# Nanobody substitutions against a TenA/THI-4 family protein

The target is a TenA/THI-4 family protein from Alphaproteobacteria.

Target sequence: MQDEDIKLLRRIAAGGGRKYTAGNIDRSRYDRLVDLGWLTPFKTNISDVEYHVTEKGRATSTANVHD

Starting nanobody, numbered sequentially along its chain: DVQLVESGGGLVQAGGSLRLSCAASGFPFSDYSLYWGRQAPGKGREWVSGINPDGSRTAYAKSVKGRFTISRDNAKNTLYLQMNNLKPEDTALYYCARRWNRSVLSFYWGQGTQVTVSS

The predicted pose of the binder on its target:
Amino acid sequence: MQDEDIKLLRRIAAGGGRKYTAGNIDRSRYDRLVDLGWLTPFKTNISDVEYHVTEKGRATSTANVHD
Amino acid sequence: DVQLVESGGGLVQAGGSLRLSCAASGFPFSDYSLYWGRQAPGKGREWVSGINPDGSRTAYAKSVKGRFTISRDNAKNTLYLQMNNLKPEDTALYYCARRWNRSVLSFYWGQGTQVTVSS
């Protein structure tokens, strides 16, 4: 589990659980979270994708990391 | 295996309505966004509409917005497209689709159902 993956997941979850992305961008970091089952992509038109935090992603984003 | 089977196409006069269905199997239906696409003779496949897993978000191509309605029934693993005020330019083979992998740039497509709108 990469630290950057958890940070991105938590950022999206904190922002309402949805992340709109427009156009032809590098989607590799989002695609990795989709593979992990934390995001589901929704194509809103020919060029744009909205990512939504899944139930698994929300659970992962709120999991306690105890000291 | 992923299977998507469209039905409900047919011949209809301009101004008419049709309701397409897509029966899905081989994957956890309620976890996936689903889409309708279409392909008119001699043209490439065109994105038509999409719906997210719980149905709370929908999107439409400009050419069909206000006339077509996408919906889903997760209990029946079925996707729908209600098409109203049909026009001759809506004539096409209509496909339902699910993303192939993590990317939404590649899709599993059904075999399609033909919609023909006469003037």
């Amino acid at each position: 589990m990469q630290d950057e993956d958890i940070k991105l997941l938590r950022r999206i979850a904190a922002g309402g659980g949805r992340k709109y992305t427009a156009g032809n961008i590098d989607r590799s970091r989002y695609d990795r979270l989709v593979d992990l089952g934390w995001l589901t992509p929704f194509k809103t038109n020919i060029s744009d994708v909205e990512y939504h935090v899944t139930e698994k992603g929300r659970a992962t984003s709120t999991a306690n990391v105890h000291d | 295996d992923v299977q998507l089977v469209e039905s409900g196409g047919g011949l209809v006069q301009a101004g008419g309505s049709l309701r397409l269905s897509c029966a899905a199997s081989g994957f956890p239906f309620s976890d996936y966004s689903l889409y309708w696409g279409r392909q008119a003779p001699g043209k490439g496949r065109e994105w038509v509409s999409g719906i997210n897993p719980d149905g709370s978000r929908t999107a439409y191509a400009k050419s069909v917005k206000g006339r077509f309605t996408i919906s889903r029934d997760n209990a029946k693993n079925t996707l729908y497209l209600q098409m109203n005020n049909l026009k001759p330019e809506d004539t096409a083979l209509y496909y339902c689709a699910r993303r192939w992998n993590r990317s939404v740039l590649s899709f599993y497509w059904g075999q399609g159902t033909q919609v023909t709108v006469s003037s």

Nothing here is measured: every structure and every effect on binding is a computed prediction.

## p.Leu105Gly

Q: Would you keep the nanobody's p.Leu105Gly variant or drop it?

A: Drop it; predicted binding suffers, so the starting design remains the reference, the best design so far. Leu105 in the binder's CDR3 only grazes target Lys43, yet with glycine the nanobody has no reliable placement. So light a contact explains little, though glycine may make the loop too flexible.

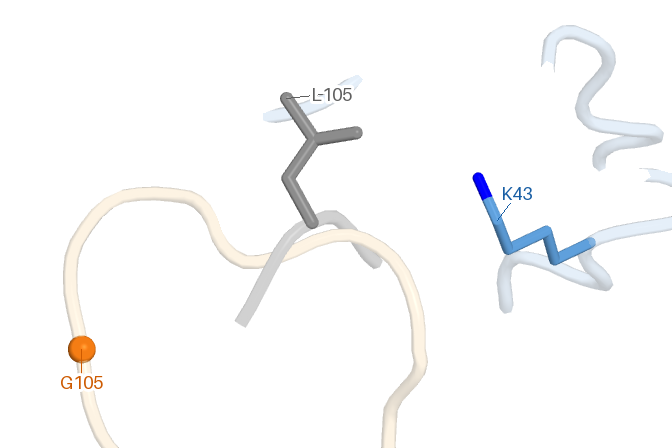
The p.Leu105Gly substitution is laid onto the reference pose near target Lys43, with the old residue gray, the new one orange and target residues blue. Each close-up shows one of several predicted models, with close polar atoms joined by dashes; the text goes by what most predictions agree on, which may be fewer bonds.

## p.Tyr35Glu and p.Ile51Arg

Q: Is the variant with p.Tyr35Glu and p.Ile51Arg predicted to be the better binder here?

A: No, it is predicted to be far worse. Tyr35 in CDR1 rests against target Phe42 and Lys43 and hydrogen-bonds to the Lys43 backbone, while Ile51 in CDR2 just brushes Phe42. The variant finds no dependable pose. Losing the tyrosine is a plausible cause, but the arginine may contribute.

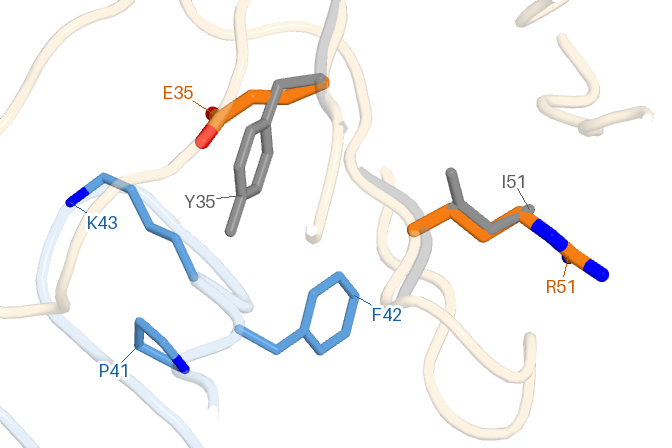
The p.Tyr35Glu and p.Ile51Arg substitutions are overlaid on the reference pose beside target Pro41, Phe42 and Lys43.

## p.Tyr35Asp, p.Ile51Leu and p.Thr58Phe

Q: Is binding preserved, improved or reduced following p.Tyr35Asp, p.Ile51Leu and p.Thr58Phe?

A: Greatly reduced in the prediction, with the pose left uncertain. Binder Ile51 and Thr58 hardly reach target Phe42, so Tyr35 has the most contact to lose. A short aspartate probably cannot replace its packing or reach the target's Lys43 backbone, although the three effects cannot be separated.

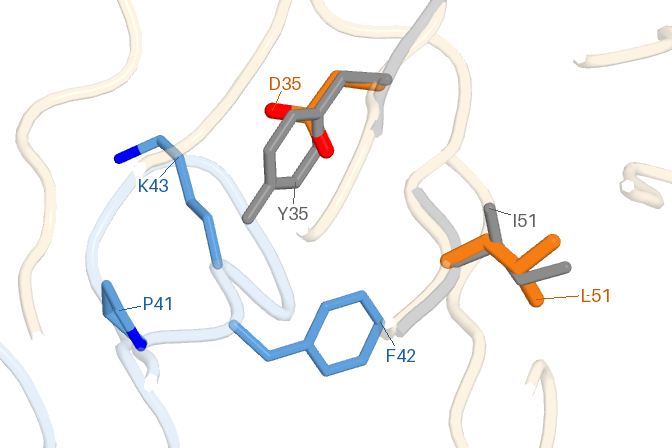
The p.Tyr35Asp and p.Ile51Leu substitutions appear on the reference pose with target Pro41, Phe42 and Lys43.

## p.Arg102Met and p.Leu105Tyr

Q: Can you tell me whether p.Arg102Met with p.Leu105Tyr improves or worsens binding?

A: The pair sharply worsens predicted binding, and no convincing complex emerges. Arg102 in CDR3 lies against Asp31, Val34 and Asp35 on a target helix, forming a salt bridge with Asp35. Neutral methionine cannot make that bridge. The larger tyrosine at binder position 105, near target Lys43, may add to the cost.

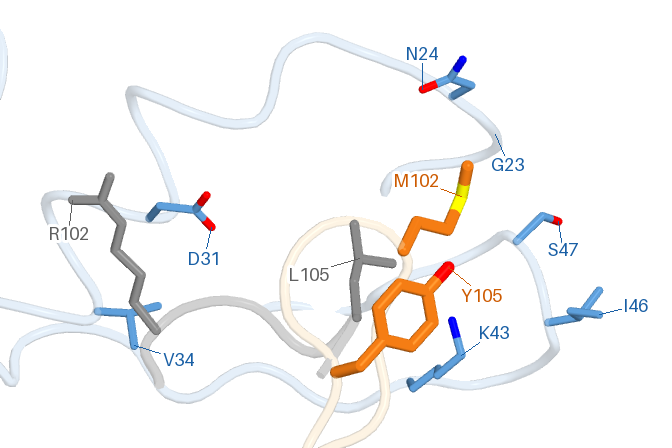
The p.Arg102Met and p.Leu105Tyr substitutions are laid onto the reference pose near target Asp31, Val34, Lys43 and Ile46.

## p.Ser56Gly and p.Ser103Asp

Q: Would you keep the variant with p.Ser56Gly and p.Ser103Asp or drop it?

A: Drop it; modelled binding suffers and the placement becomes doubtful. Both binder serines are peripheral, with Ser56 skimming target Arg18 and Ser103 skimming target Asp31. An aspartate beside Asp31 could be repelled, and glycine could loosen CDR2, but neither is tested alone.

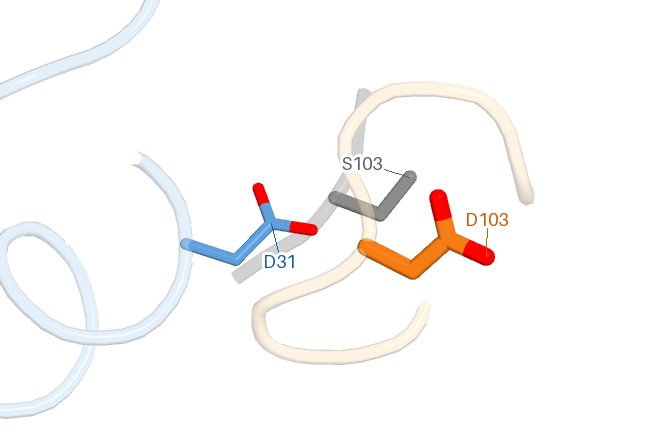
The p.Ser103Asp substitution is shown beside target Asp31.

## p.Ser33Ile, p.Ile51Trp and p.Arg102Ile

Q: Is the variant with p.Ser33Ile, p.Ile51Trp and p.Arg102Ile predicted to be the better binder?

A: No, it is predicted to be much worse, without a trustworthy pose. In the reference, Ser33 in CDR1 hydrogen-bonds to the target's Pro41 backbone and touches Phe42, while binder Arg102 pairs with target Asp35. Isoleucine side chains can supply neither polar interaction. Tryptophan also adds bulk at binder position 51, so all three are suspects.

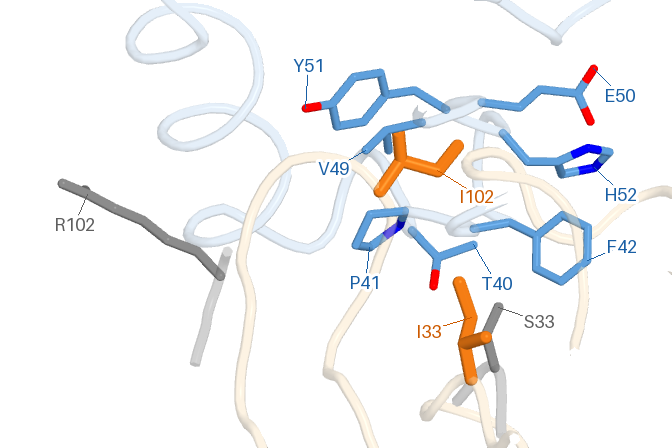
The p.Arg102Ile and p.Ser33Ile substitutions are overlaid on the reference pose, with target residues including Pro41, Phe42 and Tyr51.

## p.Val104Pro

Q: Is binding preserved, improved or reduced following p.Val104Pro?

A: Reduced, according to the prediction. Val104 in CDR3 nestles against target Pro41, Lys43 and Val49, and the proline variant cannot be placed with confidence. Proline is also nonpolar but restricts the backbone, which may be awkward in this particular sequence context. The starting design is still the reference.

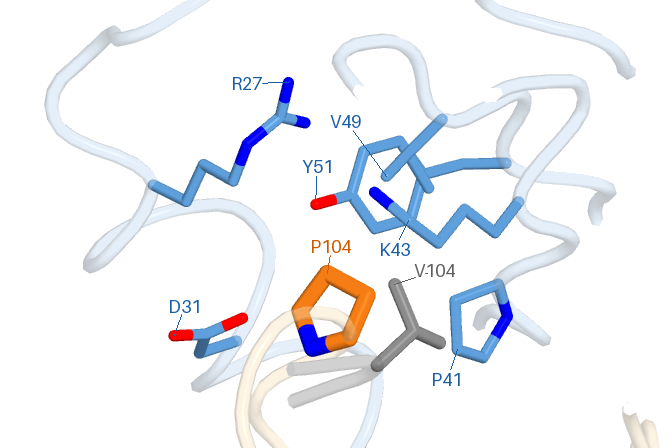
The p.Val104Pro substitution is shown among target residues including Pro41, Lys43 and Val49.

## p.Asn52Met

Q: Can you tell me whether p.Asn52Met improves or worsens binding?

A: It greatly improves predicted binding, and this variant becomes the reference. Asn52 in CDR2 contacts only target Phe42, whereas methionine spans Thr40, Phe42 and His52. A longer, flexible, nonpolar side chain seems to suit this strand surface with its two aromatic rings. The gain comes even though binder Ser33 stops packing against Phe42.

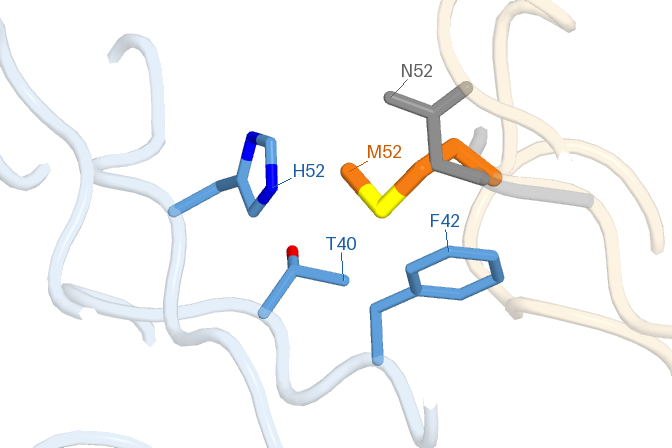
The p.Asn52Met substitution is shown with target Thr40, Phe42 and His52.

## p.Trp100Lys, p.Val104Pro and p.Leu105Met

Q: Would you keep the variant with p.Trp100Lys, p.Val104Pro and p.Leu105Met or drop it?

A: Keep it; predicted binding improves, and all three CDR3 substitutions enter the reference. Met105 reaches target Arg27, where Leu105 has no lasting contact in the preceding reference. Pro104 retains valine's packing against target Pro41 and Val49, and neither tryptophan nor lysine at binder position 100 steadily engages the target.

The Arg27 contact may help, but no substitution can claim the credit. Proline at 104 is unfavorable alone in the starting design, so either its surroundings now accommodate it or its partners outweigh its cost.

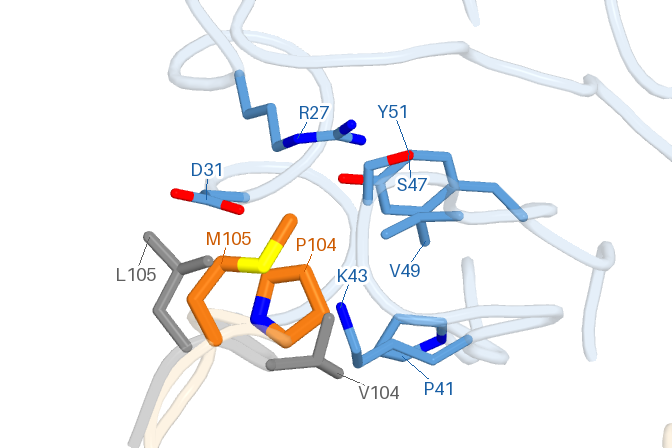
The p.Val104Pro and p.Leu105Met substitutions appear with target residues including Arg27, Pro41 and Val49.

## p.Arg57Met and p.Phe107Leu

Q: Is the variant with p.Arg57Met and p.Phe107Leu predicted to be the better binder here?

A: Yes, it is predicted to be better, and both substitutions are carried forward. Met57 in CDR2 keeps arginine's contact with target Phe42 but gives up the salt bridge to Glu50. In CDR3, Phe107 presses against target Lys43, which the smaller leucine scarcely reaches. Both changes reduce contact, so the contacts do not explain the gain.

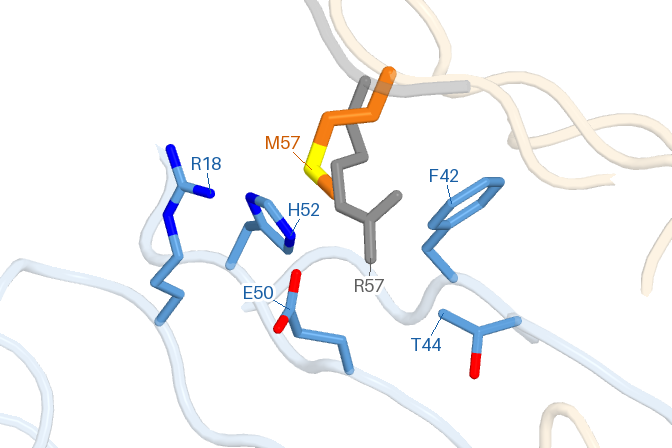
The p.Arg57Met substitution is shown with target residues including Arg18, Phe42 and Glu50.

## p.Arg102Pro and p.Met105Leu

Q: Is binding preserved, improved or reduced following p.Arg102Pro and p.Met105Leu?

A: Computed binding is greatly reduced. Binder Pro102 still sits against target Asp31, Val34 and Asp35, but the salt bridge is gone. Binder Leu105 meets target Arg27 just as methionine does. The missing charge pair is therefore the likeliest explanation, though proline's rigidity or the leucine could share the blame.

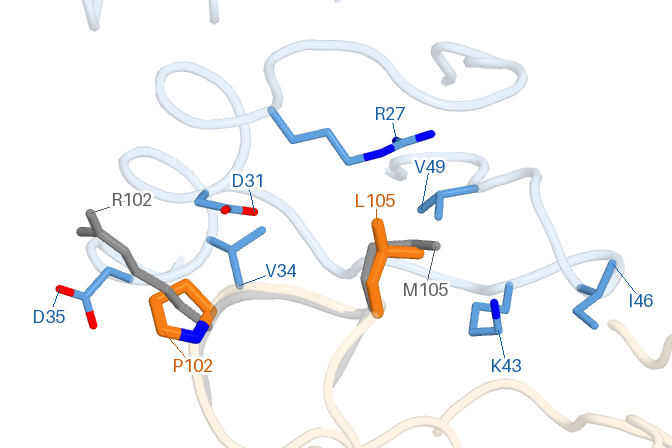
The p.Arg102Pro and p.Met105Leu substitutions appear with target residues including Arg27, Asp31, Val34 and Asp35.

## p.Met57Arg and p.Ser106Thr

Q: Can you tell me whether p.Met57Arg with p.Ser106Thr improves or worsens binding?

A: Neither; the prediction looks neutral, and the reference is unchanged. Binder Arg57 regains its salt bridge to target Glu50 and still contacts Phe42, while neither serine nor threonine at binder position 106 holds a steady contact. Unless threonine masks a benefit, this bridge seems to add little, perhaps because the target's like-charged Arg18 lies nearby.

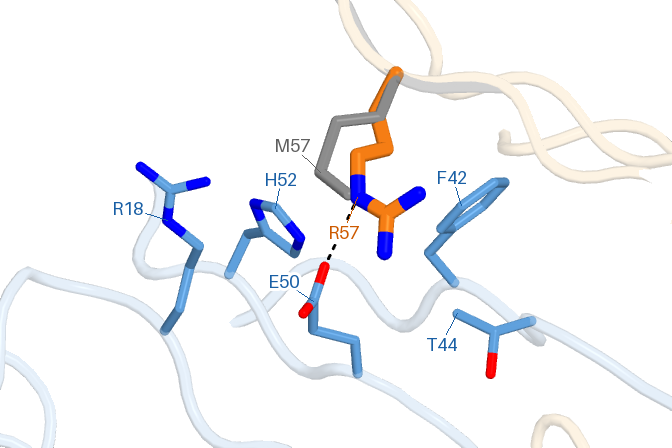
The p.Met57Arg substitution is shown with target residues including Arg18, Phe42 and Glu50.

## p.Ile51Trp

Q: Would you keep the p.Ile51Trp variant or drop it?

A: Drop it; predicted binding suffers badly, and the complex is no longer well defined. Binder Ile51 makes only glancing contact with target Phe42, too little to explain the loss. This position usually faces into a nanobody's fold, so a bulky ring might displace CDR2, including the neighboring Met52.

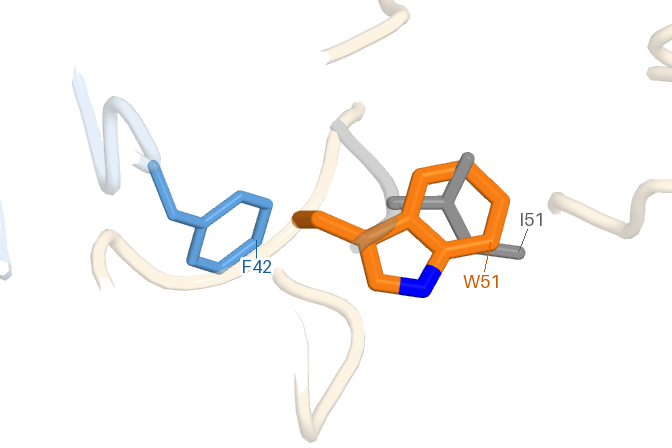
The p.Ile51Trp substitution is laid onto the reference pose near target Phe42.

## p.Gly50Trp and p.Thr58Leu

Q: Is the variant with p.Gly50Trp and p.Thr58Leu predicted to be the better binder?

A: No, it is predicted to be far worse and has no reliable placement. Gly50 and Thr58 in CDR2 both lightly touch target Phe42, which several binder side chains already surround. There may be no room for tryptophan where glycine sits, although the leucine's share is unknown.

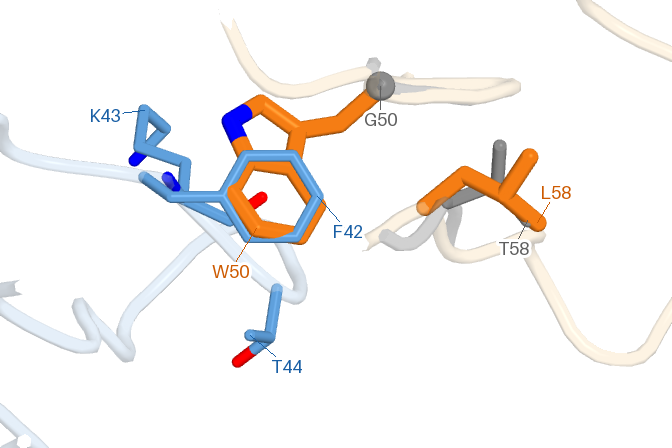
The p.Gly50Trp and p.Thr58Leu substitutions are overlaid on the reference pose beside target Phe42, Lys43 and Thr44.

## p.Ser33Met

Q: Is binding preserved, improved or reduced following p.Ser33Met?

A: Strongly reduced in the model, which settles on no clear pose. Binder Ser33 hydrogen-bonds to the backbone of target Pro41. Methionine lacks the hydroxyl and needs more space, so this single substitution suggests that a small polar residue suits such a close approach to the strand.

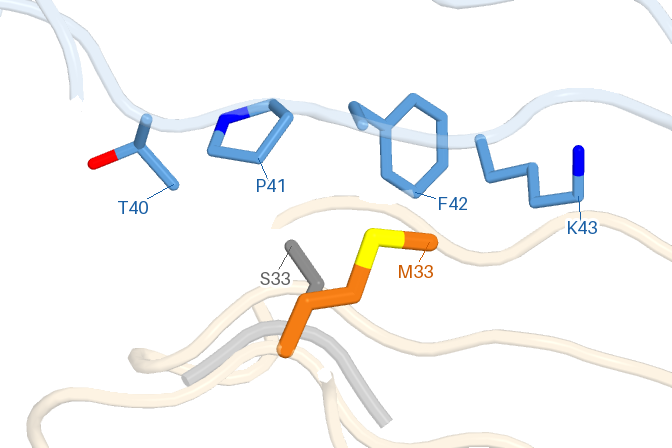
The p.Ser33Met substitution appears on the reference pose with target Thr40, Pro41, Phe42 and Lys43.

## p.Leu107Trp

Q: Can you tell me whether p.Leu107Trp improves or worsens binding?

A: It worsens predicted binding by a large margin. Binder Trp107 packs against target Lys43, which leucine only brushes, so lost contact is not the explanation. The large ring may disturb the arrangement of CDR3. That would fit the earlier gain when phenylalanine gives way to leucine, though that change is paired with another.

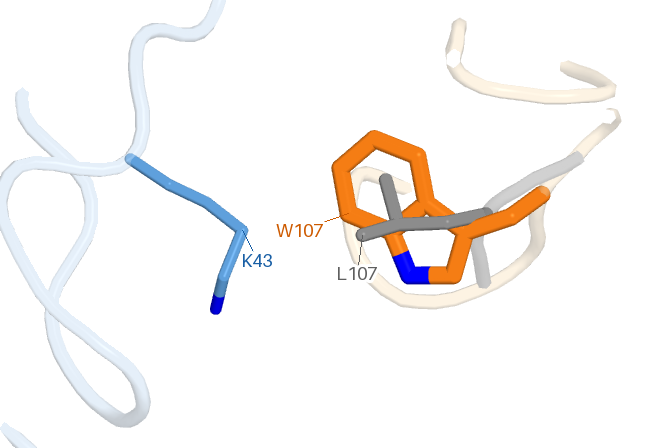
The p.Leu107Trp substitution is shown beside target Lys43.

## p.Ser33Val, p.Tyr35Phe and p.Gly50Ile

Q: Would you keep the variant with p.Ser33Val, p.Tyr35Phe and p.Gly50Ile or drop it?

A: Drop it; binding is expected to suffer greatly, and the pose is unresolved. Valine and phenylalanine remove the hydroxyls from binder Ser33 and Tyr35, which hydrogen-bond to the target backbone at Pro41 and Lys43. Isoleucine adds bulk near target Phe42. Lost hydrogen bonds, crowding or both could be responsible.

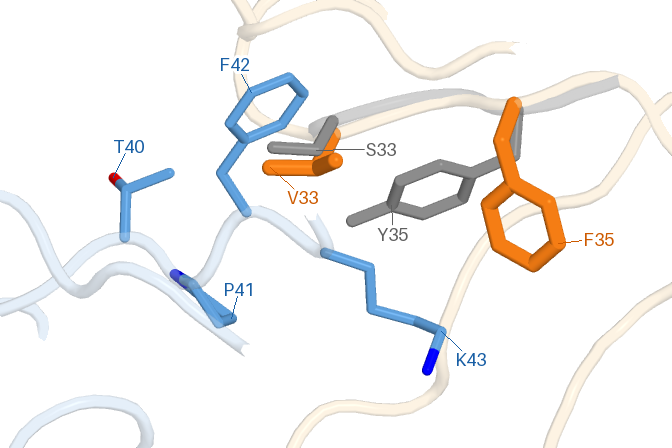
The p.Tyr35Phe and p.Ser33Val substitutions are laid onto the reference pose with target Thr40, Pro41, Phe42 and Lys43.

## The best design and what the target favors

The best design carries p.Asn52Met, p.Arg57Met, p.Trp100Lys, p.Val104Pro, p.Leu105Met and p.Phe107Leu. It is predicted to bind far better than the start, with a confidently modelled interface.

Final sequence: DVQLVESGGGLVQAGGSLRLSCAASGFPFSDYSLYWGRQAPGKGREWVSGIMPDGSMTAYAKSVKGRFTISRDNAKNTLYLQMNNLKPEDTALYYCARRKNRSPMSLYWGQGTQVTVSS

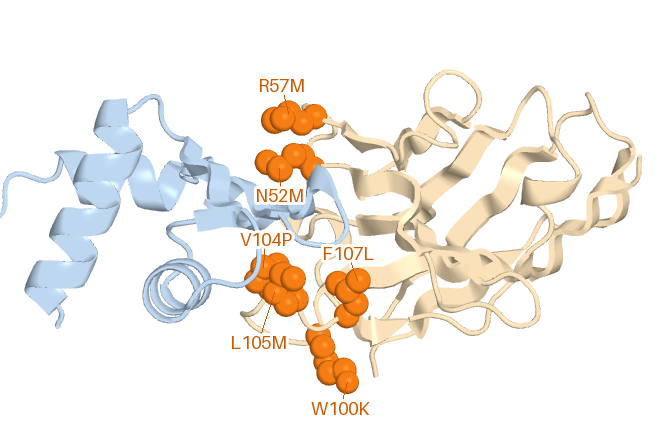
The final complex shows the target in pale blue and the binder in pale orange, with side chains that differ from the start as orange spheres.

The predictions favor a binder that covers the target strand from Thr40 to Asn45, centered on Phe42. Small, polar Ser33 and aromatic Tyr35 on the binder supply hydrogen bonds to its backbone, while binder Trp47, Pro53, Met57, Ala59 and Arg99 pack along it. The clearest single gain is a flexible, nonpolar methionine at position 52, spanning target Thr40, Phe42 and His52.

In CDR3, the predictions favor a positive Arg102 facing target Asp35, although it is never replaced alone. A salt bridge from binder position 57 appears dispensable. Binder Pro104 against target Pro41 and Val49, and binder Met105 against target Arg27, are supported only as part of a combination.

The predictions disfavor methionine at binder position 33, glycine at 105 and tryptophan at 51 or 107, along with combinations that replace Tyr35, remove the charge of Arg102 or enlarge Gly50. A lightly contacting position is not necessarily spare room for a larger side chain.